# Fitting a minibinder to the endoribonuclease YbeY

How can a small helical protein cover a surface that mixes oily rings, charged groups and polar backbone? Burying a ring is generally favorable, but burying a polar group strips away its water and calls for a new partner. That is the problem at this site on YbeY from a Chloroflexaceae bacterium, where tyrosine-bearing helix lies beside strands and loops.

The target sequence is: MVGVHVAPSVDSAVDLPLIQRTVALVLKYECVGEPIEVGVFVADDTALQQYNRLYRGIDAPTDVLSFVNDTDETPFQSLSRYRYLGDLALSYERVQAQATQYGHAVERELAYLVTHGMLHLLGYDHERDEAEANLMRSHEEAIMHLLGLSRLASDSDSFALSP

The 68-residue binder starts as: GKRKLTPEEEFLRFLAFRQPELFRIPELSEEENERLIRELREASDEEFPRILKKYLPDIYEWVRRRAR

In silico complex, binder last:
Amino acid sequence: MVGVHVAPSVDSAVDLPLIQRTVALVLKYECVGEPIEVGVFVADDTALQQYNRLYRGIDAPTDVLSFVNDTDETPFQSLSRYRYLGDLALSYERVQAQATQYGHAVERELAYLVTHGMLHLLGYDHERDEAEANLMRSHEEAIMHLLGLSRLASDSDSFALSP
Amino acid sequence: GKRKLTPEEEFLRFLAFRQPELFRIPELSEEENERLIRELREASDEEFPRILKKYLPDIYEWVRRRAR
């Protein structure tokens, strides 16, 4: 179950089905078998930098933030039909800018940021040590491959296929 | 014209719909908390930050501890 909200400042059509498919695939790949609820808040660069400053104490640009829901992670089984995993906030401006910068589709970048944020909600971290960063990266790559949006395929679509 | 929510306030309003338990105050009764949550969800853009400041001044720190 994915609830998506697009902030008024986002003046573009956001591919909501792609967000939903990506969340579902992450949960499947990570072997989460229980019903899950996740919120996705799509905003812009100004909002994400402000959230980064206010909530992480880092006054710097960021493309996605994860907010873990500790109330559903108790040692006891939830009585709710759905386990509420938490929420993502992402910048659609950053999705568009990074897609242009890297020369690939907006869909690939959107799915990547959702994948990255979902893995954070599930407890992965890329800032604590290199082993954790490598593990998270390998899961990201596998999930993107299963979506048909692999970095290798996207980074070198026509060039890699030419030779 | 009218006061608009800041990006932060927009996110907190989103959370009030998605995760109302973040906005419960342990010292209040169940009925008082249900009224507070309803007030947050129904508040105007001008009222919403005033309700937060009055009743939930620590909500920002609570959210901060969970940001990744």

Nothing here is measured: all structures and outcomes are computed predictions. Each step edits the baseline, the best design so far. Edits always refer to the binder, and target residues are marked as such.

## The binder's first and third helices

Does pairing E10A in helix 1 with W62R in helix 3 impair binding? The starting design has no reliable placement on the target, so neither old residue has assignable contacts. No, predicted binding improves greatly, and the pair enters the baseline. A10 only grazes target F41, and R62 has no consistent contact. The benefit may be indirect, perhaps through the binder's fold, but the contacts cannot explain it or credit either edit.

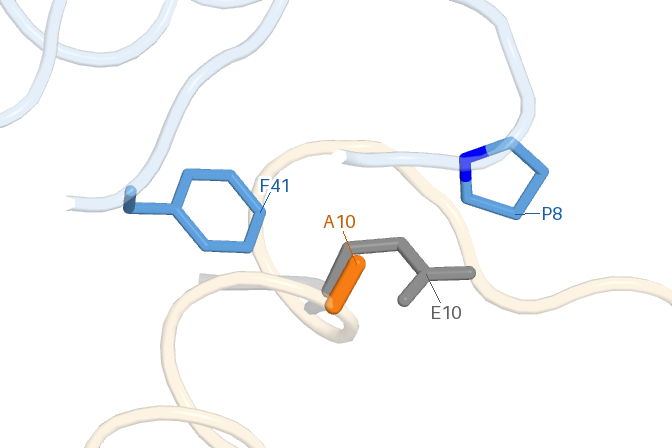
E10A near target P8 and F41, with the old side chain gray, the new one orange and target residues blue. The close-ups each come from a single predicted structure, whose polar contacts are dashed; the discussion ignores those that don't recur across predictions.

Do P7R and R66Q reduce the binder's hold? P7, in helix 1, rests against target A47 and Q50, and its backbone hydrogen-bonds to target Y51. R66, in helix 3, lies against target V68, with a hydrogen bond between their backbones. Yes, the predicted hold is reduced, and the baseline stays. The binder sits differently, with R7 brushing target H5 and Q66 against target P8. Either edit could have unseated it.

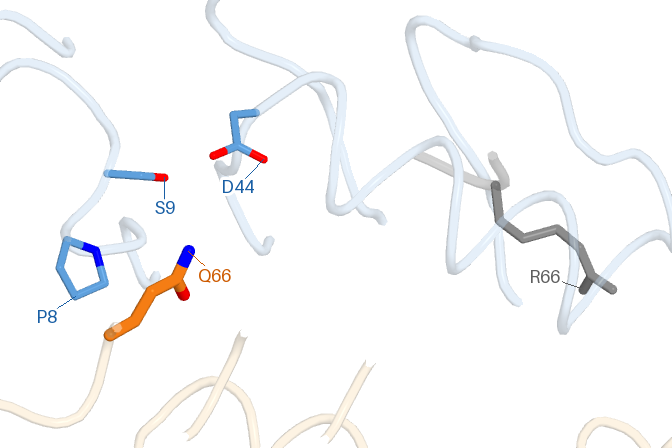
R66Q with target P8, S9 and D44, the old binder overlaid on the new pose.

Can you tell whether R64W and R66Y damage the interface? In helix 3, R64 leans on target Y55 and hydrogen-bonds to the backbone of target L54, while R66 meets target V68. Yes, predicted binding suffers badly, and both are dropped. No reliable pose remains. Broad rings may fit poorly where flexible, charged chains lay, though either could be responsible.

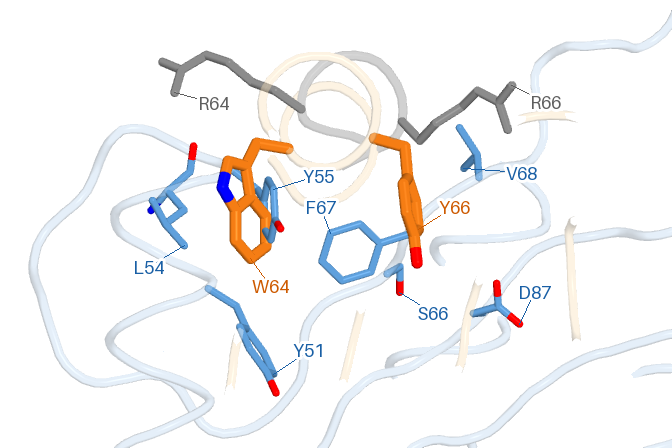
R64W and R66Y overlaid on the earlier pose, near target L54, Y55, F67 and V68.

## The target's strands and neighboring tyrosines

Do R18K and A67L impair binding? R18, in helix 1, forms a salt bridge with target E37 and a hydrogen bond to the backbone of target V38. A67, in the tail, nestles against target Y55, R56 and F67. Yes, predicted binding is impaired, so neither is kept. K18 retains the salt bridge without the backbone bond, and L67 adds contact with target L65. The lost bond or crowding by leucine might be the cost.

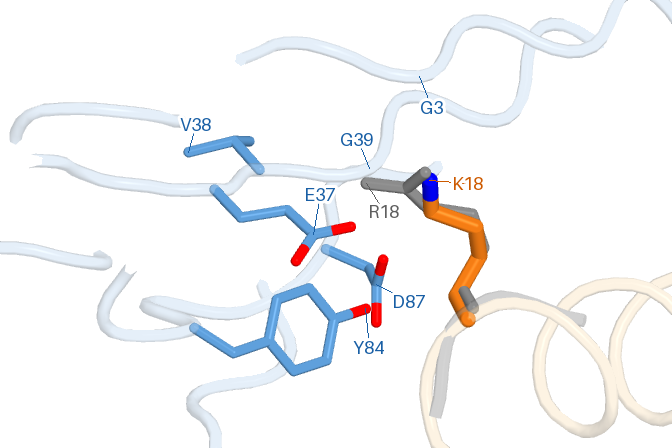
R18K beside target E37, V38 and G39.

Does F11L loosen the binder's hold? F11, in helix 1, sits among target F41, Y51, F67 and A89. Yes, the modelled hold weakens, and phenylalanine stays. L11 still meets the target's F41, Y51 and F67, but trades its A89 for Y55. Leucine is oily too, yet a flat ring probably fills this aromatic cluster better.

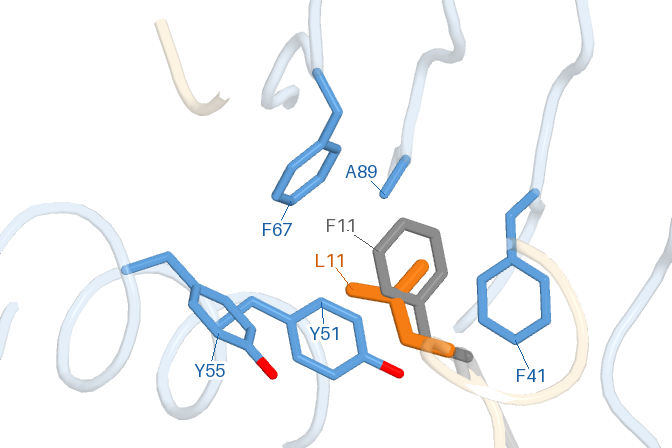
F11L among target F41, Y51, Y55, F67 and A89.

Would Y60F with A67N damage the interface? Y60, in helix 3, rests on target Y55, and A67 touches target Y55, R56 and F67. Yes, binding is expected to suffer greatly, and the pair is discarded. The binder has no dependable placement. Asparagine may push a polar amide against the target's rings, but the loss of tyrosine's hydroxyl cannot be excluded as a cause.

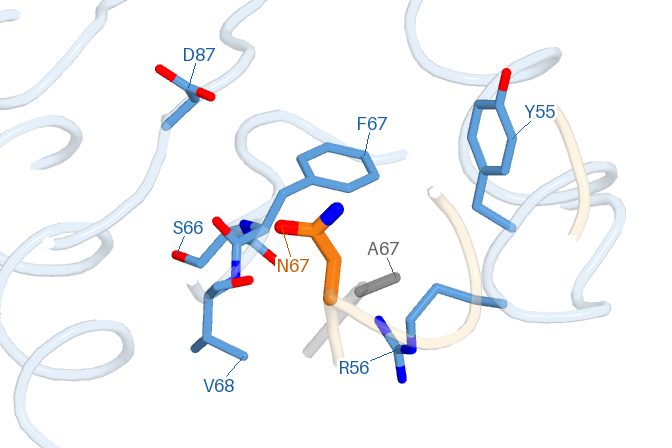
A67N overlaid on the earlier pose, near target Y55, R56 and F67.

Does R18Y impair binding? The arginine reaches target E37 and the backbone of target V38. No, predicted binding is left about intact, and the baseline keeps R18. Y18 lies on target G3. Elsewhere, binder L22 gains target Y84 and binder R65 forms a salt bridge with target E73, while binder F11 loses target A89 and binder R64 loses its bond to target L54. Arginine's polar links thus seem replaceable, perhaps because new contacts compensate.

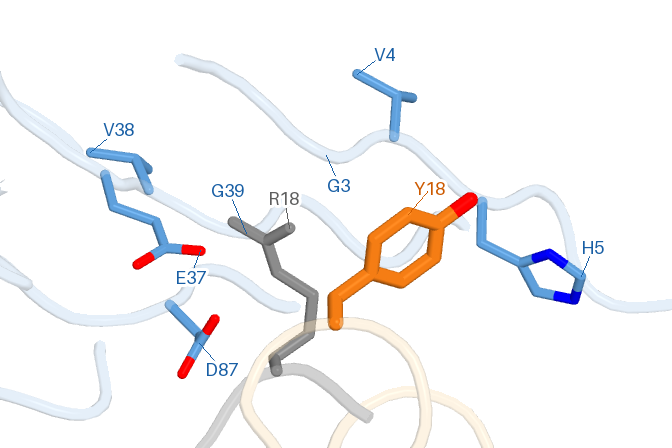
R18Y near target G3, E37 and V38.

Do E8N and A10E, both in helix 1, reduce the hold? E8 rests on target L54, and A10 scarcely reaches target F41. No, the predicted hold becomes firmer, and both join the baseline. N8 touches target L54 and Y55 and hydrogen-bonds to the latter, while E10 lies against target P8. A short, neutral amide plausibly suits the tyrosine's edge, though neither edit is tested alone. Glutamate's return at position 10 also hints that W62R mattered in the first step.

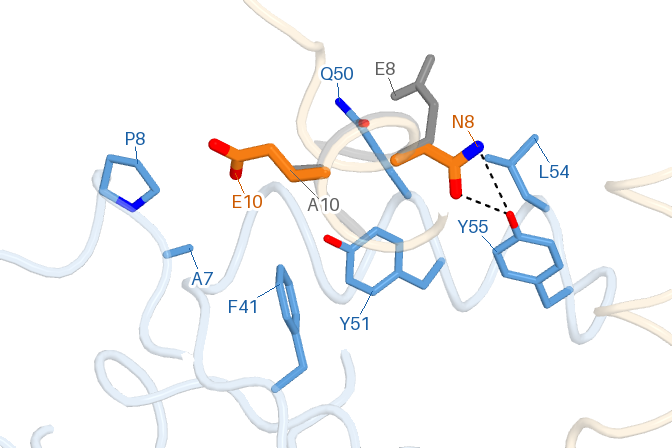
E8N and A10E with target P8, F41, L54 and Y55.

## Helix 3 and the aromatic surface

Can you tell whether V63S and R64Y damage the interface? V63, in helix 3, covers target Y55 and F67, and R64 leans on that same tyrosine. Yes, modelled binding suffers severely, and neither goes forward. No reliable pose emerges. Serine would replace oily packing with a hydroxyl, and tyrosine again puts a ring at position 64, so both are suspect.

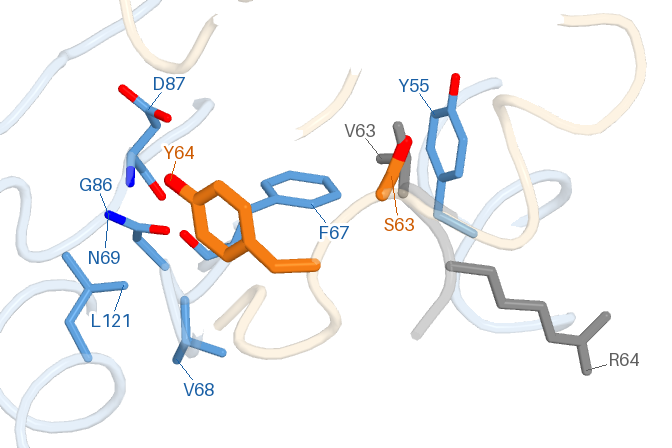
V63S and R64Y overlaid on the earlier pose, near target Y55 and F67.

Do P7W and R66W impair binding? P7 touches target A47, with a backbone bond to target Y51. R66 now adds a hydrogen bond to target N69 and a salt bridge with target D70 to its contacts with target V68. Yes, predicted binding is heavily impaired, and the baseline stands. The placement becomes uncertain. Tryptophan cannot form that salt bridge and may be too large for proline's spot, but the two effects cannot be separated.

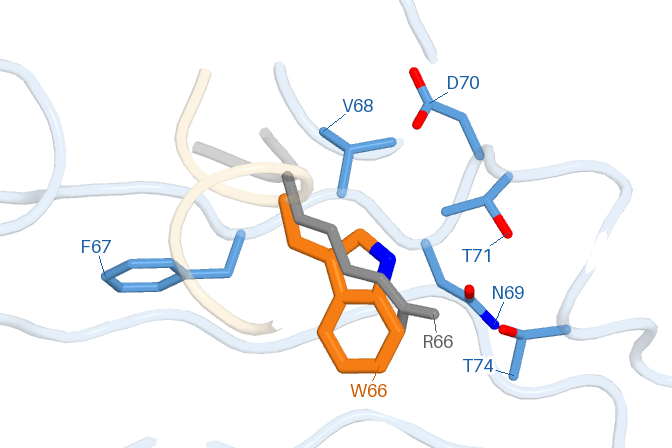
R66W near target V68, N69 and D70.

Do V63I and R64K lessen the hold? Both old residues touch target Y55, and V63 also meets target F67. No, the predicted hold is essentially unaffected, and the baseline is unchanged. I63 and K64 keep the same partners, probably because one remains oily and the other long, flexible and positive.

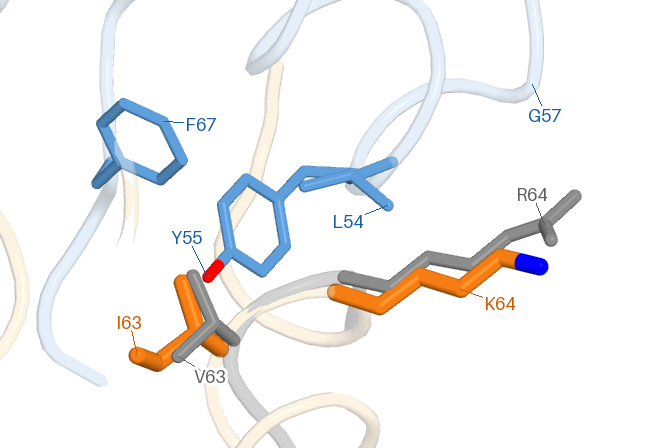
V63I and R64K beside target Y55 and F67.

Would F14L damage the interface? F14, in helix 1, spreads over the target's strands at H5, G39, V40, F41 and D87. Yes, binding is predicted to suffer greatly, so F14 stays. The variant finds no reliable pose. Target G39 has no side chain, which likely leaves a flat floor that a ring covers better than branched leucine can.

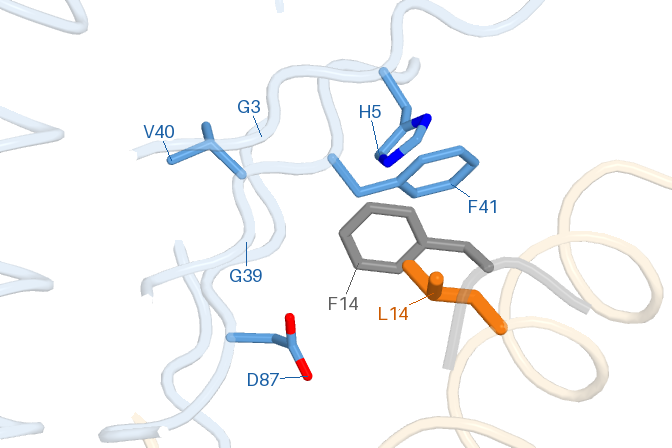
F14L over target H5, G39, V40, F41 and D87.

Does V63M impair binding? The valine lies against target Y55 and F67. No, computed binding stays about level, and valine is retained. M63 meets both rings. Binder R66 gains a hydrogen bond to the backbone of target V68 and a salt bridge with target D87, while binder F14 loses target V40 and D87. Position 63 seems to accept several oily shapes.

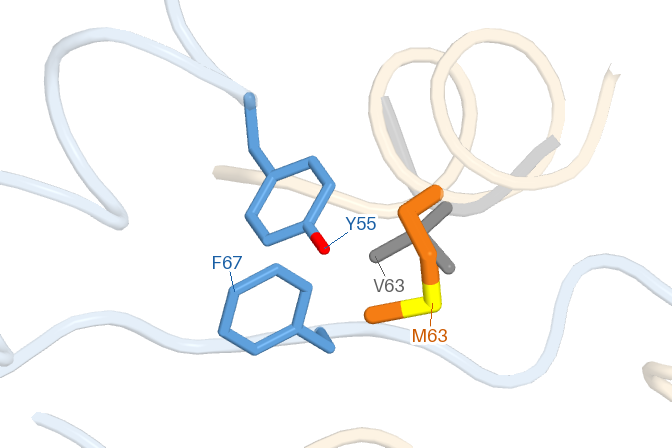
V63M against target Y55 and F67.

Do R41F and R64Y reduce the hold? R41, in helix 2, has no regular target partner, whereas R64 rests on target Y55. Yes, the predicted hold drops sharply, and both are set aside. No dependable pose remains. Every ring tried at position 64 has accompanied such a loss, which suggests a poor fit, although R41F could be disturbing the binder itself.

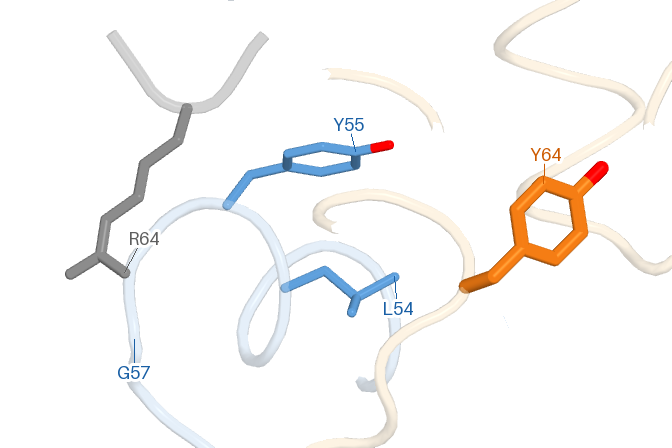
R64Y overlaid on the earlier pose, near target L54, Y55 and G57.

## The binder's tail, its loops and target Y55

Can you tell whether R68A damages the interface? R68, the binder's last residue, touches target S66 and V68, and its backbone hydrogen-bonds to target R56 and S66. Yes, predicted binding suffers, and arginine stays. A68 keeps its contacts with target S66 but loses the others, while binder R66 gains target F67. The long side chain probably supplies packing that steadies the tail.

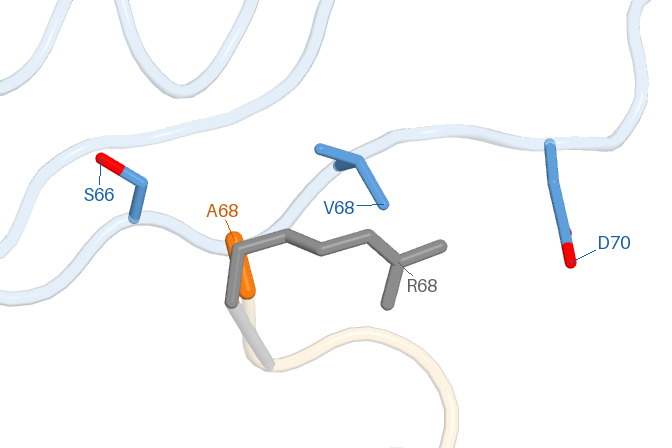
R68A near target S66, V68 and D70.

Do R64I and R68N impair binding? R64 lies on target Y55, and R68 meets target R56, S66 and V68. Yes, predicted binding is greatly impaired, and neither is adopted. The binder cannot be placed reliably. Both replacements are shorter and uncharged, so lost reach or charge at either position may be the cause.

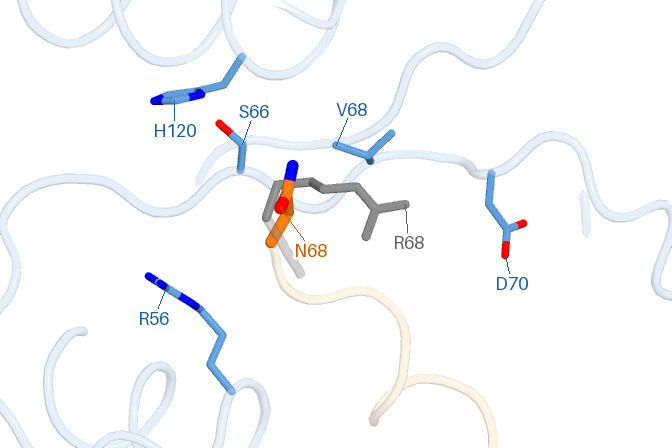
R68N near target R56, S66, V68 and D70.

Do F11Y and R68F weaken the hold? F11 sits among target F41, Y51 and F67, while R68 runs along target S66 and V68. Yes, the modelled hold is much reduced, and the baseline stays. There is no trustworthy pose. Tyrosine may bury a hydroxyl without a partner, and a rigid ring may not substitute for the tail's arginine, but neither edit is isolated.

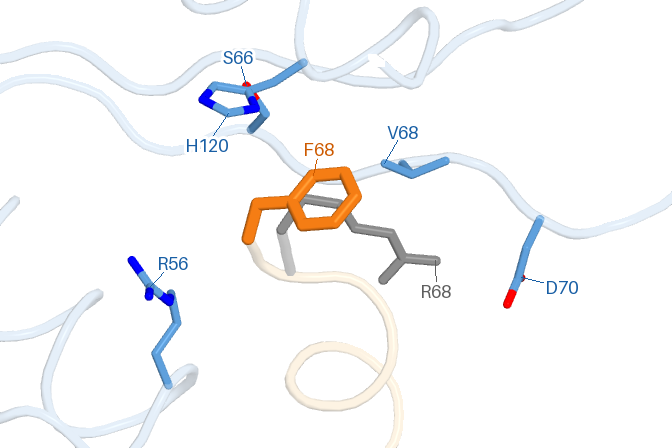
R68F near target R56, S66, V68 and D70.

Would P20Y damage the interface? P20, in the loop after helix 1, rests on target F76. Yes, predicted binding suffers greatly, so proline remains. Y20 finds no lasting partner, and the pose shifts. Binder L22 gains target E37, and binder F23 gains target F76 and Y84. However, binder Q19 loses its hydrogen bond to target D87, and binder Y60 and R64 leave target Y55. Proline's rigidity may keep this loop aligned.

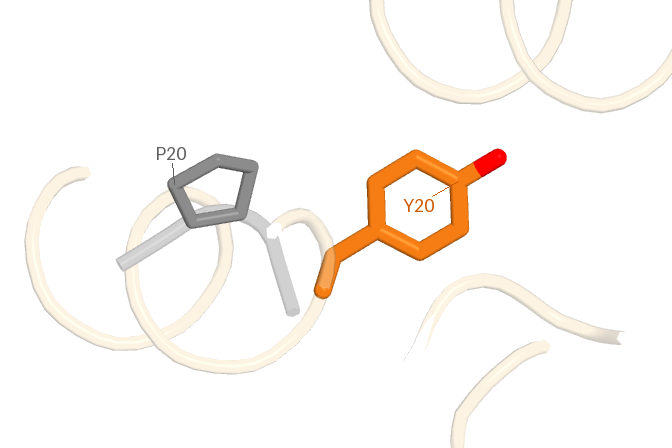
P20Y with the old binder overlaid on the new pose and no target residue near enough to draw.

Does Y60T impair binding? Y60 lies against target Y55 from helix 3. No, it improves predicted binding and enters the baseline. T60 hardly reaches that tyrosine, so added contact does not explain the gain. A smaller side chain may let its neighbors settle better.

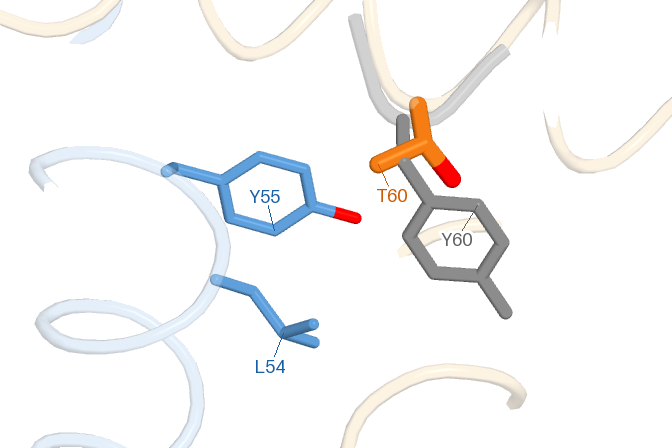
Y60T near target L54 and Y55.

## The whole interface

The best design carries E8N, Y60T and W62R, with position 10 back to glutamate. Its interface is confidently modelled, and its predicted binding is far better than at the start.

Its sequence is: GKRKLTPNEEFLRFLAFRQPELFRIPELSEEENERLIRELREASDEEFPRILKKYLPDITERVRRRAR

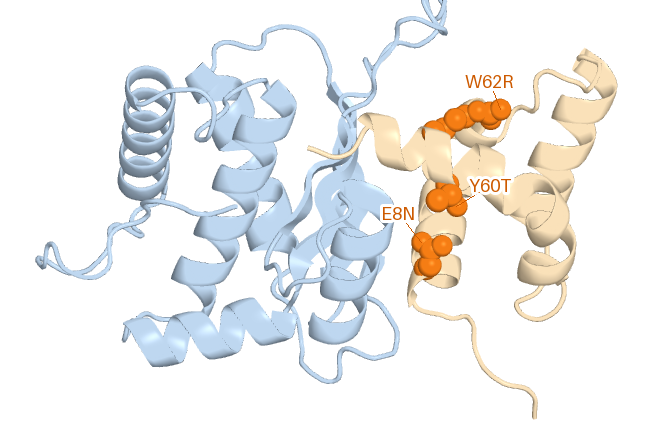
The final complex, with the target pale blue, the binder pale orange and side chains changed from the start as orange spheres.

What does this target want from a binder? The predictions favor phenylalanine at position 11, among the target's aromatic rings, and at 14, over its strands. Leucine falls short at both, especially 14. They also favor an oily side chain at 63 against target Y55 and F67, proline at 20, arginine at 68, and threonine over tyrosine at 60. Position 18 accepts arginine or tyrosine.

Evidence from paired edits is less certain. It favors keeping proline at 7, asparagine at 8 beside target Y55, arginine at 62 and 66, arginine or lysine at 64, and small alanine at 67. It argues against rings at 64, 66 and 68, and against new polar groups at 11, 63 and 67, where the binder meets the target's aromatic surface.